Scientist: One leucine, on a helix of the target, is touched by both CDR1 and CDR3 of this nanobody. The target is a sporulation protein from Evtepia gabavorous, possibly just one domain of it.

The target sequence is MKLILQSTLRSLGITEKYAGFSLAVTAISLCFERPSRLRSVTKEVYWETAELHGCNRSDVERNIRTVIHHAWKVNRPGLQALSEYPLLAPPSVSDFLQIMVSHLKKAMLPIQGTNAG

The starting nanobody is QVQLVESGGGLVQPGGSLRLSCAASGFTVELLNVAWFRQAPGKEREGVSWLSADTDSTTYVDSVKDRFTISRHNANNTVYLQMNMLKPEDTAIYYCAAAGIYRTDLNEETARYWGQGTQVTVSS

Predicted complex (target, then binder):
């Protein structure tokens, strides 16, 4: 999961030089483990991400939003390719988290703990 | 909420070996920077070994270099400290500590999670 997630972010132009890279990796991982977190992203995602990293909750949303807007500017077609629906504007942080979780589910579906079972 | 539980401490003779375990729950250890700290009687707690989640690089203080090895085992969500060629000076309470990947300089001030510690005693 980590390797696919980081590789996907890098392909969008979201690299380790952005504070939002590691914050996004954590936030997406939290939502992948329990998708119901997406019903309350501030409490279930941003606060928990901030606790894990020892930073302010507002820093989490802001830094992830920044890398989303960067990806939109430098690789809009790549970001669109991950989405199951047309993107008319840079997605919100919540929508981006949903897009990434859905992508990871598709990419990892054959590996969900059974290999030929 | 992330929890860390150390185990594997005990009494060992000089020159012996121990393997400490730091079992994590509540989040994947794959995405955590983890470090081992120790506190000897009458001394301040000091860092011993560090494992970076981002690069998988390891670092050690000079006094344990080539004797201690930190490693990660993702399947059981655990980090290990293999301690070989133990000396009386290694006697201490050993603590594992962790923080998210964003914190690459894991120290007393930046660690977000601490275990309760496990005693290691090296005595003849």
């Amino acid at each position: 999961m980590k390797l696919i997630l980081q590789s996907t972010l890098r392909s969008l132009g979201i690299t380790e030089k952005y504070a939002g890279f590691s914050l996004a990796v954590t936030a997406i991982s939290l939502c992948f483990e329990r998708p119901s977190r997406l019903r309350s992203v501030t409490k279930e995602v941003y606060w928990e991400t901030a606790e894990l990293h020892g930073c302010n909750r507002s820093d989490v949303e802001r830094n992830i939003r920044t890398v989303i807007h960067h990806a939109w500017k430098v690789n809009r077609p790549g970001l669109q390719a991950l989405s199951e629906y047309p993107l008319l504007a840079p997605p919100s942080v919540s929508d981006f988290l949903q897009i990434m979780v859905s992508h990871l589910k598709k990419a990892m579906l054959p590996i969900q703990g059974t290999n030929a079972g | 909420q992330v929890q860390l539980v150390e185990s594997g401490g005990g009494l060992v003779q000089p020159g012996g070996s121990l393997r400490l375990s730091c079992a994590a729950s509540g989040f994947t250890v794959e995405l955590l920077n983890v470090a081992w700290f120790r506190q000897a009687p009458g001394k301040e707690r000091e860092g011993v070994s560090w494992l970076s989640a981002d690069t998988d690089s390891t670092t050690y203080v000079d006094s344990v270099k080539d004797r201690f090895t930190i490693s990660r085992h993702n399947a059981n969500n655990t980090v290990y400290l293999q301690m070989n060629m133990l000396k009386p000076e290694d006697t201490a309470i050993y603590y594992c500590a962790a923080a998210g990947i964003y914190r690459t300089d894991l120290n007393e001030e930046t660690a977000r999670y601490w275990g309760q510690g496990t005693q290691v005693t090296v005595s003849s």

Numbering runs sequentially along each chain, not by an antibody scheme. How does the binder sit?

Colleague: The structures and the effects on binding are all computed, not measured. That leucine is Leu52, on a largely helical surface. The binder's CDR1 stretches from there to target Lys2, which CDR2 also reaches, while CDR3 lies along target Glu51 to Gly54.

Scientist: Binder Glu30, in CDR1, rests against target Lys2. What does Glu30His do?

Colleague: The variant is predicted to bind more weakly, and it has no reliable pose. Histidine gives up a negative charge that probably suits the neighboring lysine.

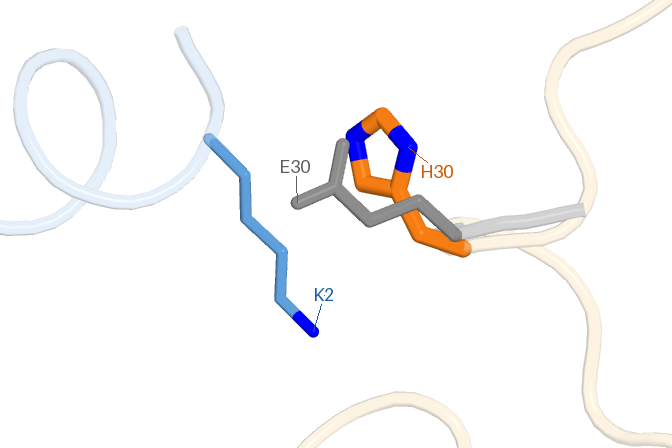
Glu30His near target Lys2, overlaid on the earlier pose, with the old side chain gray, the new one orange and target residues blue. Throughout, dashed lines are the polar contacts of just the one model drawn; the description keeps to bonds found in a majority of the models.

Scientist: What about Gly100His + Arg112Ser in CDR3? Gly100 makes a backbone hydrogen bond with target Leu52. Arg112 forms a salt bridge with target Glu51, bonds to its backbone and touches Gly54.

Colleague: The pair is predicted to diminish binding, and the binder's placement becomes uncertain. Serine cannot form the salt bridge, and histidine may crowd the glycine's spot, but their effects can't be separated.

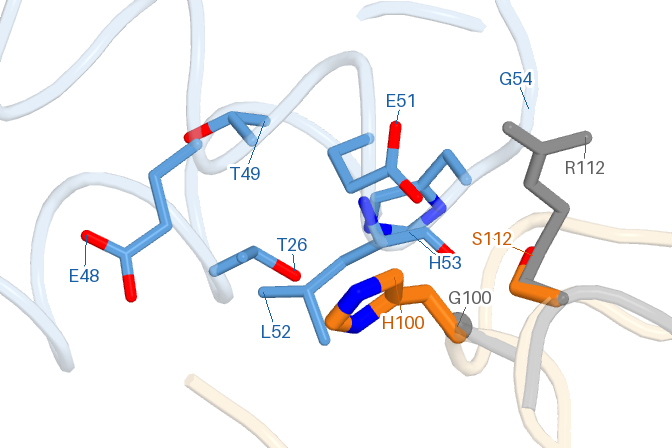
Gly100His + Arg112Ser overlaid on the earlier pose, near target Glu51, Leu52, His53 and Gly54.

Scientist: And Glu30Gln + Tyr102Gln? Besides Glu30 on target Lys2, this involves CDR3's Tyr102, which lies against target Ala19 and His53 and hydrogen-bonds to the latter through its backbone.

Colleague: This variant is predicted to bind more weakly, again without a dependable pose. A negative charge and an aromatic ring disappear together, and either loss could matter.

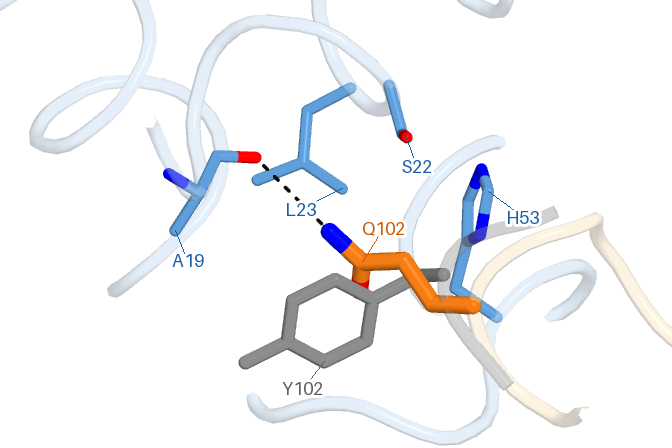
Tyr102Gln with target Ala19, Ser22, Leu23 and His53.

Scientist: Ala99, in CDR3, only grazes target Leu52. How does Ala99Pro fare?

Colleague: It is predicted to diminish binding, with no clear docking position. So faint a contact explains little. Proline restricts the backbone and lacks an amide hydrogen, so it may distort the loop.

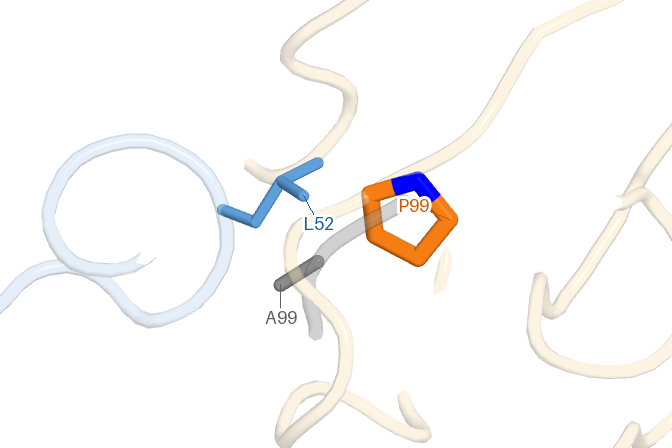
Ala99Pro beside target Leu52.

Scientist: Take Gly100Gln by itself, at the residue whose backbone bonds to target Leu52.

Colleague: The binder is predicted to bind more weakly, and its pose is unresolved. A flexible, polar side chain may be a poor match for the surface around that leucine.

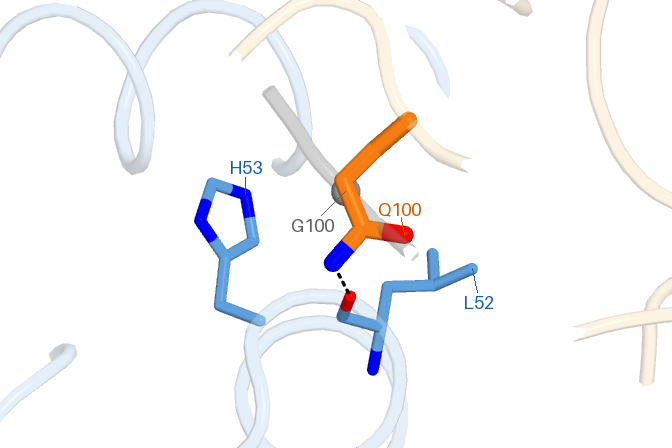
Gly100Gln with target Leu52 and His53.

Scientist: In CDR2, Asp54 sits close to target Glu16, another negative charge. What happens with Asp54Asn?

Colleague: The substitution is predicted to diminish binding, and no trustworthy pose emerges. Removing a repulsion would ordinarily help, so the contacts don't account for this.

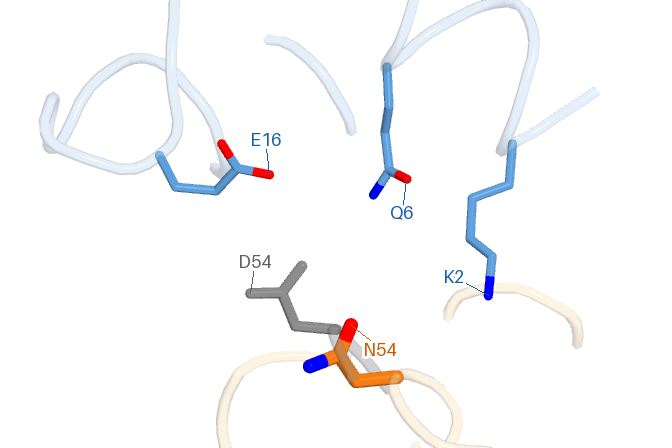
Asp54Asn with target Lys2, Gln6 and Glu16.

Scientist: Tyr113, at the end of CDR3, leans on target Leu52. What of Tyr113Lys?

Colleague: It is predicted to bind more tightly and becomes the running best. Lysine keeps the contact with Leu52, presumably through its hydrocarbon stem. Binder Val2 gains a backbone hydrogen bond to target Glu48, and Arg112 now presses against Glu51. A slimmer, positive side chain plausibly suits this acidic edge.

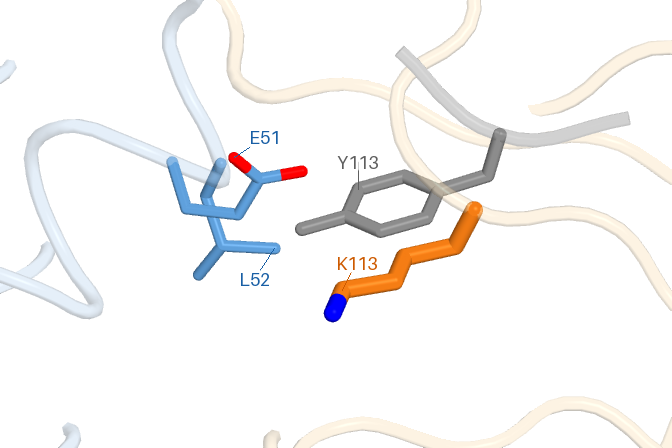
Tyr113Lys with target Glu51 and Leu52.

Scientist: On that background, consider Gly26Ser + Arg103Tyr. Gly26 in CDR1 brushes target Leu30, Glu33 and Arg37, while Arg103 in CDR3 hydrogen-bonds to the backbone of target His53 and Gly54.

Colleague: Predicted binding is about the same, so the running best stands. Ser26 makes a backbone hydrogen bond to Arg37, but Tyr103 finds no stable partner. Among other shifts, binder Tyr102 gains a bond to target Gln6 while losing its bond to His53, and Ile101 leaves target Ser22. Gains and losses may cancel.

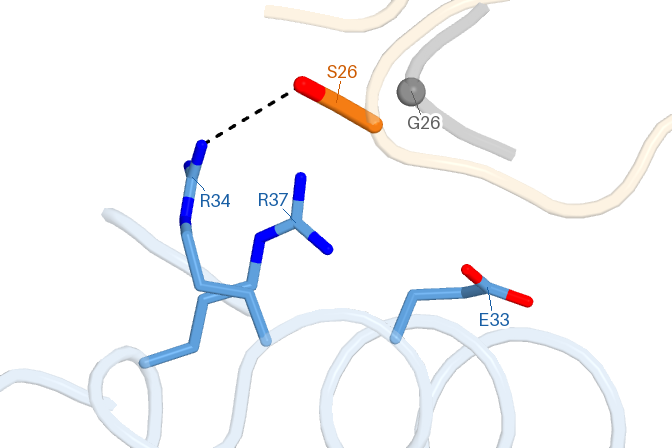
Gly26Ser with target Glu33, Arg34 and Arg37.

Scientist: And Arg103Phe + Arg112Asn? Arg103 has those same backbone bonds, and Arg112 currently lies against target Glu51, Leu52 and Gly54.

Colleague: Predicted binding hardly changes, and neither substitution is kept. Phe103 settles against target His53, while Asn112 touches Glu51 and bonds to its backbone. Binder Tyr102 again trades its His53 bond for one to Gln6. The replacements seem to compensate, which suggests neither arginine is indispensable in this design.

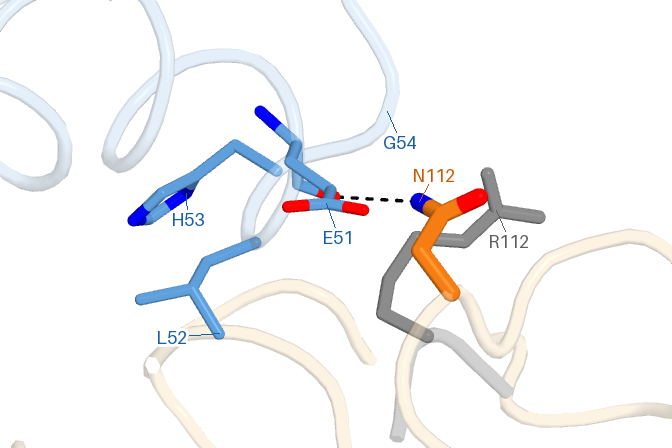
Arg112Asn with target Glu51, Leu52, His53 and Gly54.

Scientist: Back at Glu30, against target Lys2, what does Glu30Arg give?

Colleague: It is predicted to bind much more weakly, with no credible pose. Arginine puts a positive charge beside the lysine. Repulsion would explain why this drop is larger than the one with histidine, which is mostly neutral.

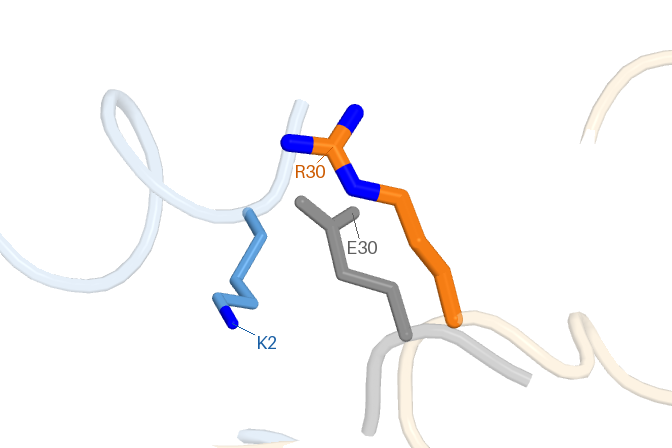
Glu30Arg near target Lys2.

Scientist: Gly100 still has its backbone bond to target Leu52. How about Gly100Ile?

Colleague: That is predicted to boost binding, and it joins Tyr113Lys in the running best. Ile100 nestles against target Leu52 and His53. Binder Gly26 gains a backbone bond to target Arg37, Tyr102 bonds to Gln6, and Val2 moves from Leu52 to Glu48, though contacts with Ala19 and Ser22 are lost. A compact hydrophobic side chain probably fits where the more polar glutamine does not, although the two sit in different backgrounds.

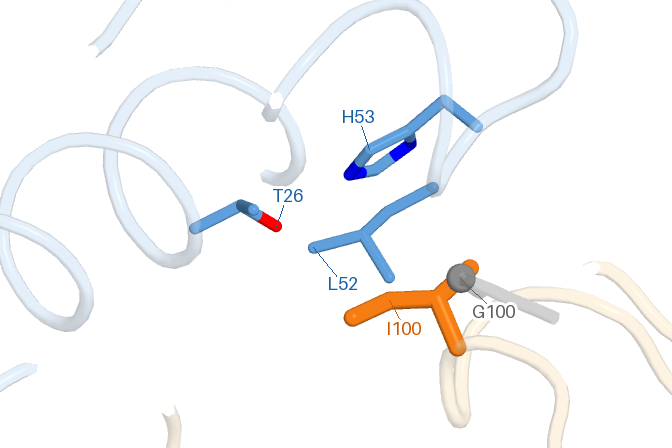
Gly100Ile with target Thr26, Leu52 and His53.

Scientist: Now Ala53Gly + Arg103Lys. The binder's Ala53, in CDR2, makes a backbone hydrogen bond to target Lys2, and Arg103 bonds to the backbone of the target's His53.

Colleague: The variant is predicted to bind more tightly, so both substitutions enter the running best. Gly53 keeps the bond to Lys2, which needs no side chain. Lys103 keeps the bond to His53 and also lies against that residue. The added packing may help, as may glycine's flexibility, but neither can take the credit alone.

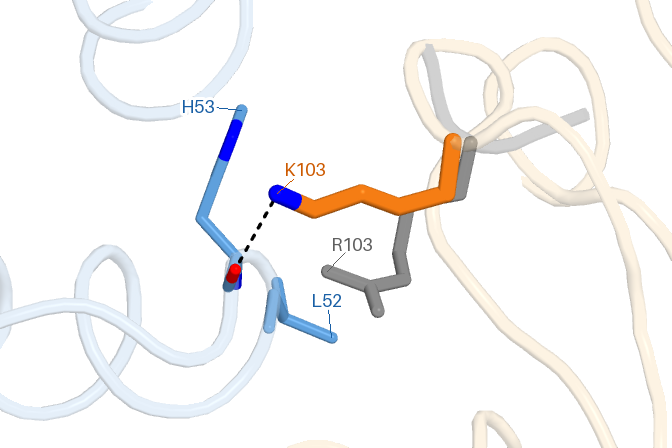
Arg103Lys with target Leu52 and His53.

Scientist: In this design Asp54 makes only glancing contact with target Lys2. What does Asp54Gln do?

Colleague: It leaves predicted binding essentially unchanged and isn't carried forward. Gln54 is just as marginal a neighbor of Lys2. Given the earlier asparagine result, the effect here may depend on the side chain or the background, and charge alone doesn't explain it.

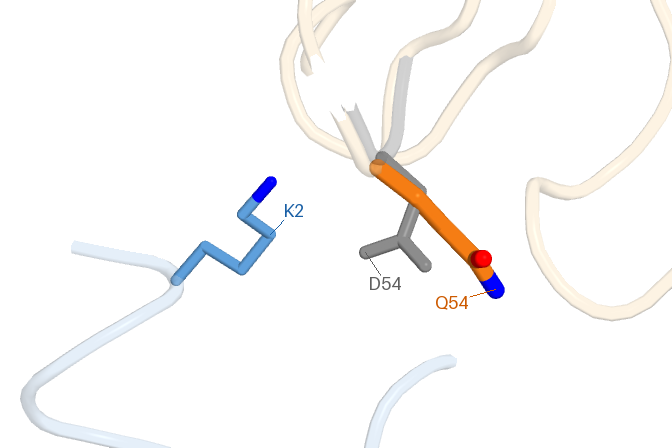
Asp54Gln near target Lys2.

Scientist: What about Phe27Ser + Glu30Asp in CDR1? Phe27 lies across target Thr26, Ser29, Leu30 and Leu52, and Glu30 remains against Lys2.

Colleague: The pair is predicted to diminish binding sharply, and the binder shifts position. Ser27 merely skims target Glu33, while Asp30 makes a backbone hydrogen bond to Lys2. Binder Thr28 loses target Met1, and Arg112 loses both its salt bridge and its hydrogen bond to Glu51. Removing the ring from its hydrophobic patch is a likely cause, but the shorter acid may contribute.

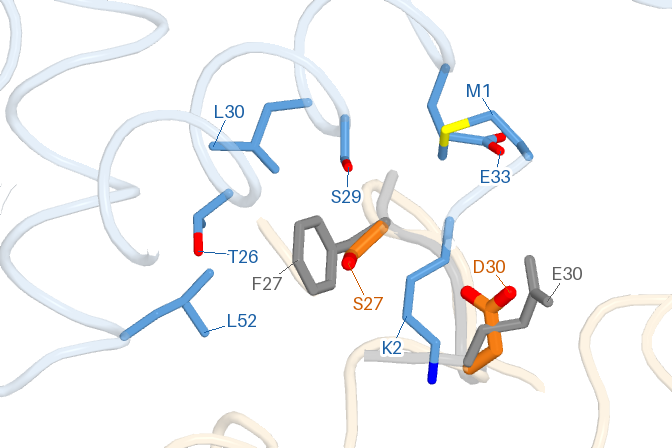
Phe27Ser + Glu30Asp with target Met1, Lys2, Thr26, Ser29, Leu30, Glu33 and Leu52.

Scientist: And Gly26Asp + Phe27Trp? Gly26 now has its backbone bond to target Arg37, and Phe27 covers that same patch.

Colleague: This variant is predicted to bind far more weakly, and it has no settled pose. Tryptophan may be too big for the patch, or aspartate may strain the loop or repel target Glu33. The pair doesn't tell us which.

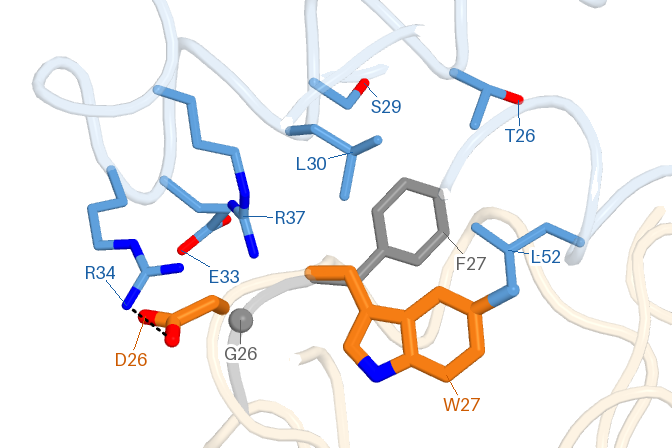
Gly26Asp + Phe27Trp with target Thr26, Ser29, Leu30, Glu33, Arg37 and Leu52.

Scientist: In the running best, Ile100 rests on target His53. What comes of Ile100Phe?

Colleague: It is predicted to diminish binding greatly. Phe100 reaches target Ser22, Val25 and Thr26 as well as His53, yet binder Arg112 loses its salt bridge to Glu51. The ring may wedge the loop out of place, so touching more of the target need not mean a better fit.

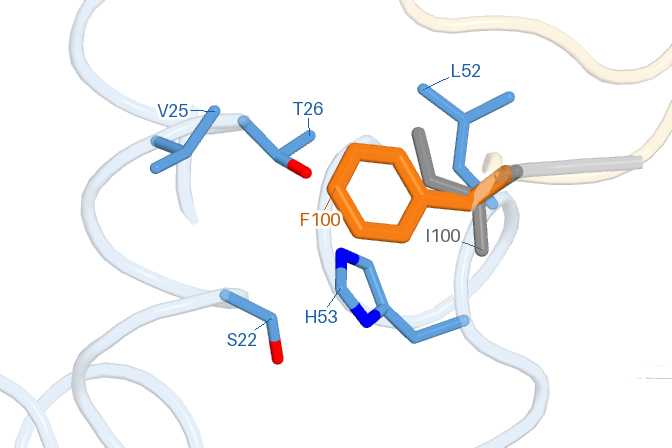
Ile100Phe with target Ser22, Val25, Thr26, Leu52 and His53.

Scientist: How does Phe27Ile do, replacing the ring that spans target Thr26, Ser29, Leu30 and Leu52?

Colleague: It is predicted to bind more weakly. Of those partners, Ile27 keeps only Leu30. Binder Val2 picks up target Leu52, but the salt bridge from Arg112 to Glu51 is lost. Hydrophobicity alone seems insufficient here, as isoleucine lacks the ring's reach and flat face.

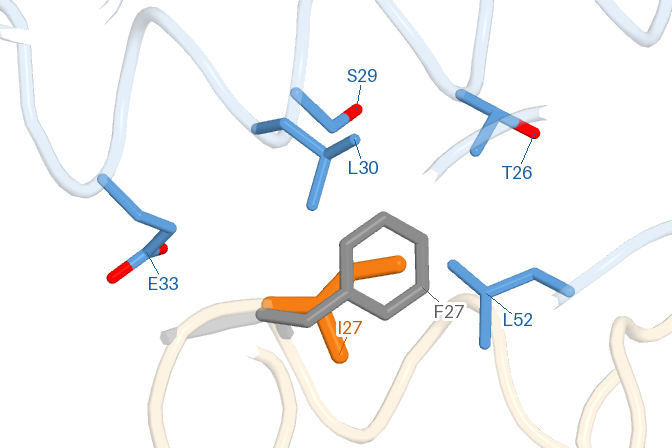
Phe27Ile with target Thr26, Ser29, Leu30, Glu33 and Leu52.

Scientist: Which design comes out best overall?

Colleague: The one carrying Ala53Gly + Gly100Ile + Arg103Lys + Tyr113Lys. It is predicted to bind much more tightly than the starting nanobody, and its interface is modelled with confidence.

Its sequence is QVQLVESGGGLVQPGGSLRLSCAASGFTVELLNVAWFRQAPGKEREGVSWLSGDTDSTTYVDSVKDRFTISRHNANNTVYLQMNMLKPEDTAIYYCAAAIIYKTDLNEETARKWGQGTQVTVSS

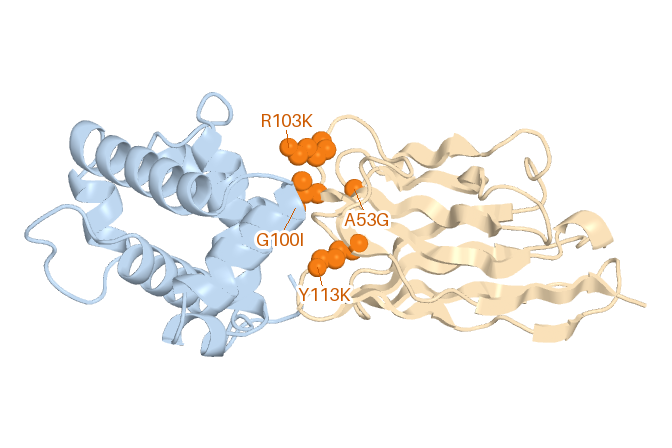
The whole final complex, with the target pale blue, the binder pale orange and side chains that differ from the start as orange spheres.

Scientist: So what does this target want from a binder?

Colleague: In CDR1, the predictions favor phenylalanine at 27, spanning the patch that includes target Leu30 and Leu52. They favor glutamate at 30, which joins Leu31 and the backbone of Gly53 in holding target Lys2.

In CDR3, they favor a medium-sized hydrophobic residue at 100, namely isoleucine, against target His53. Tyr102 bonds to target Gln6 and covers Ser22 and Val25. Lysine at 103 bonds to the His53 backbone, though that position appears more tolerant. Positive side chains suit the acidic edge, where Arg112 pairs with target Glu51 and Lys113 with Glu48, both also lying against Leu52.

They disfavor losing or, above all, reversing the charge at binder position 30, as well as a smaller side chain at 27, proline at 99, and a polar or bulky aromatic residue at 100.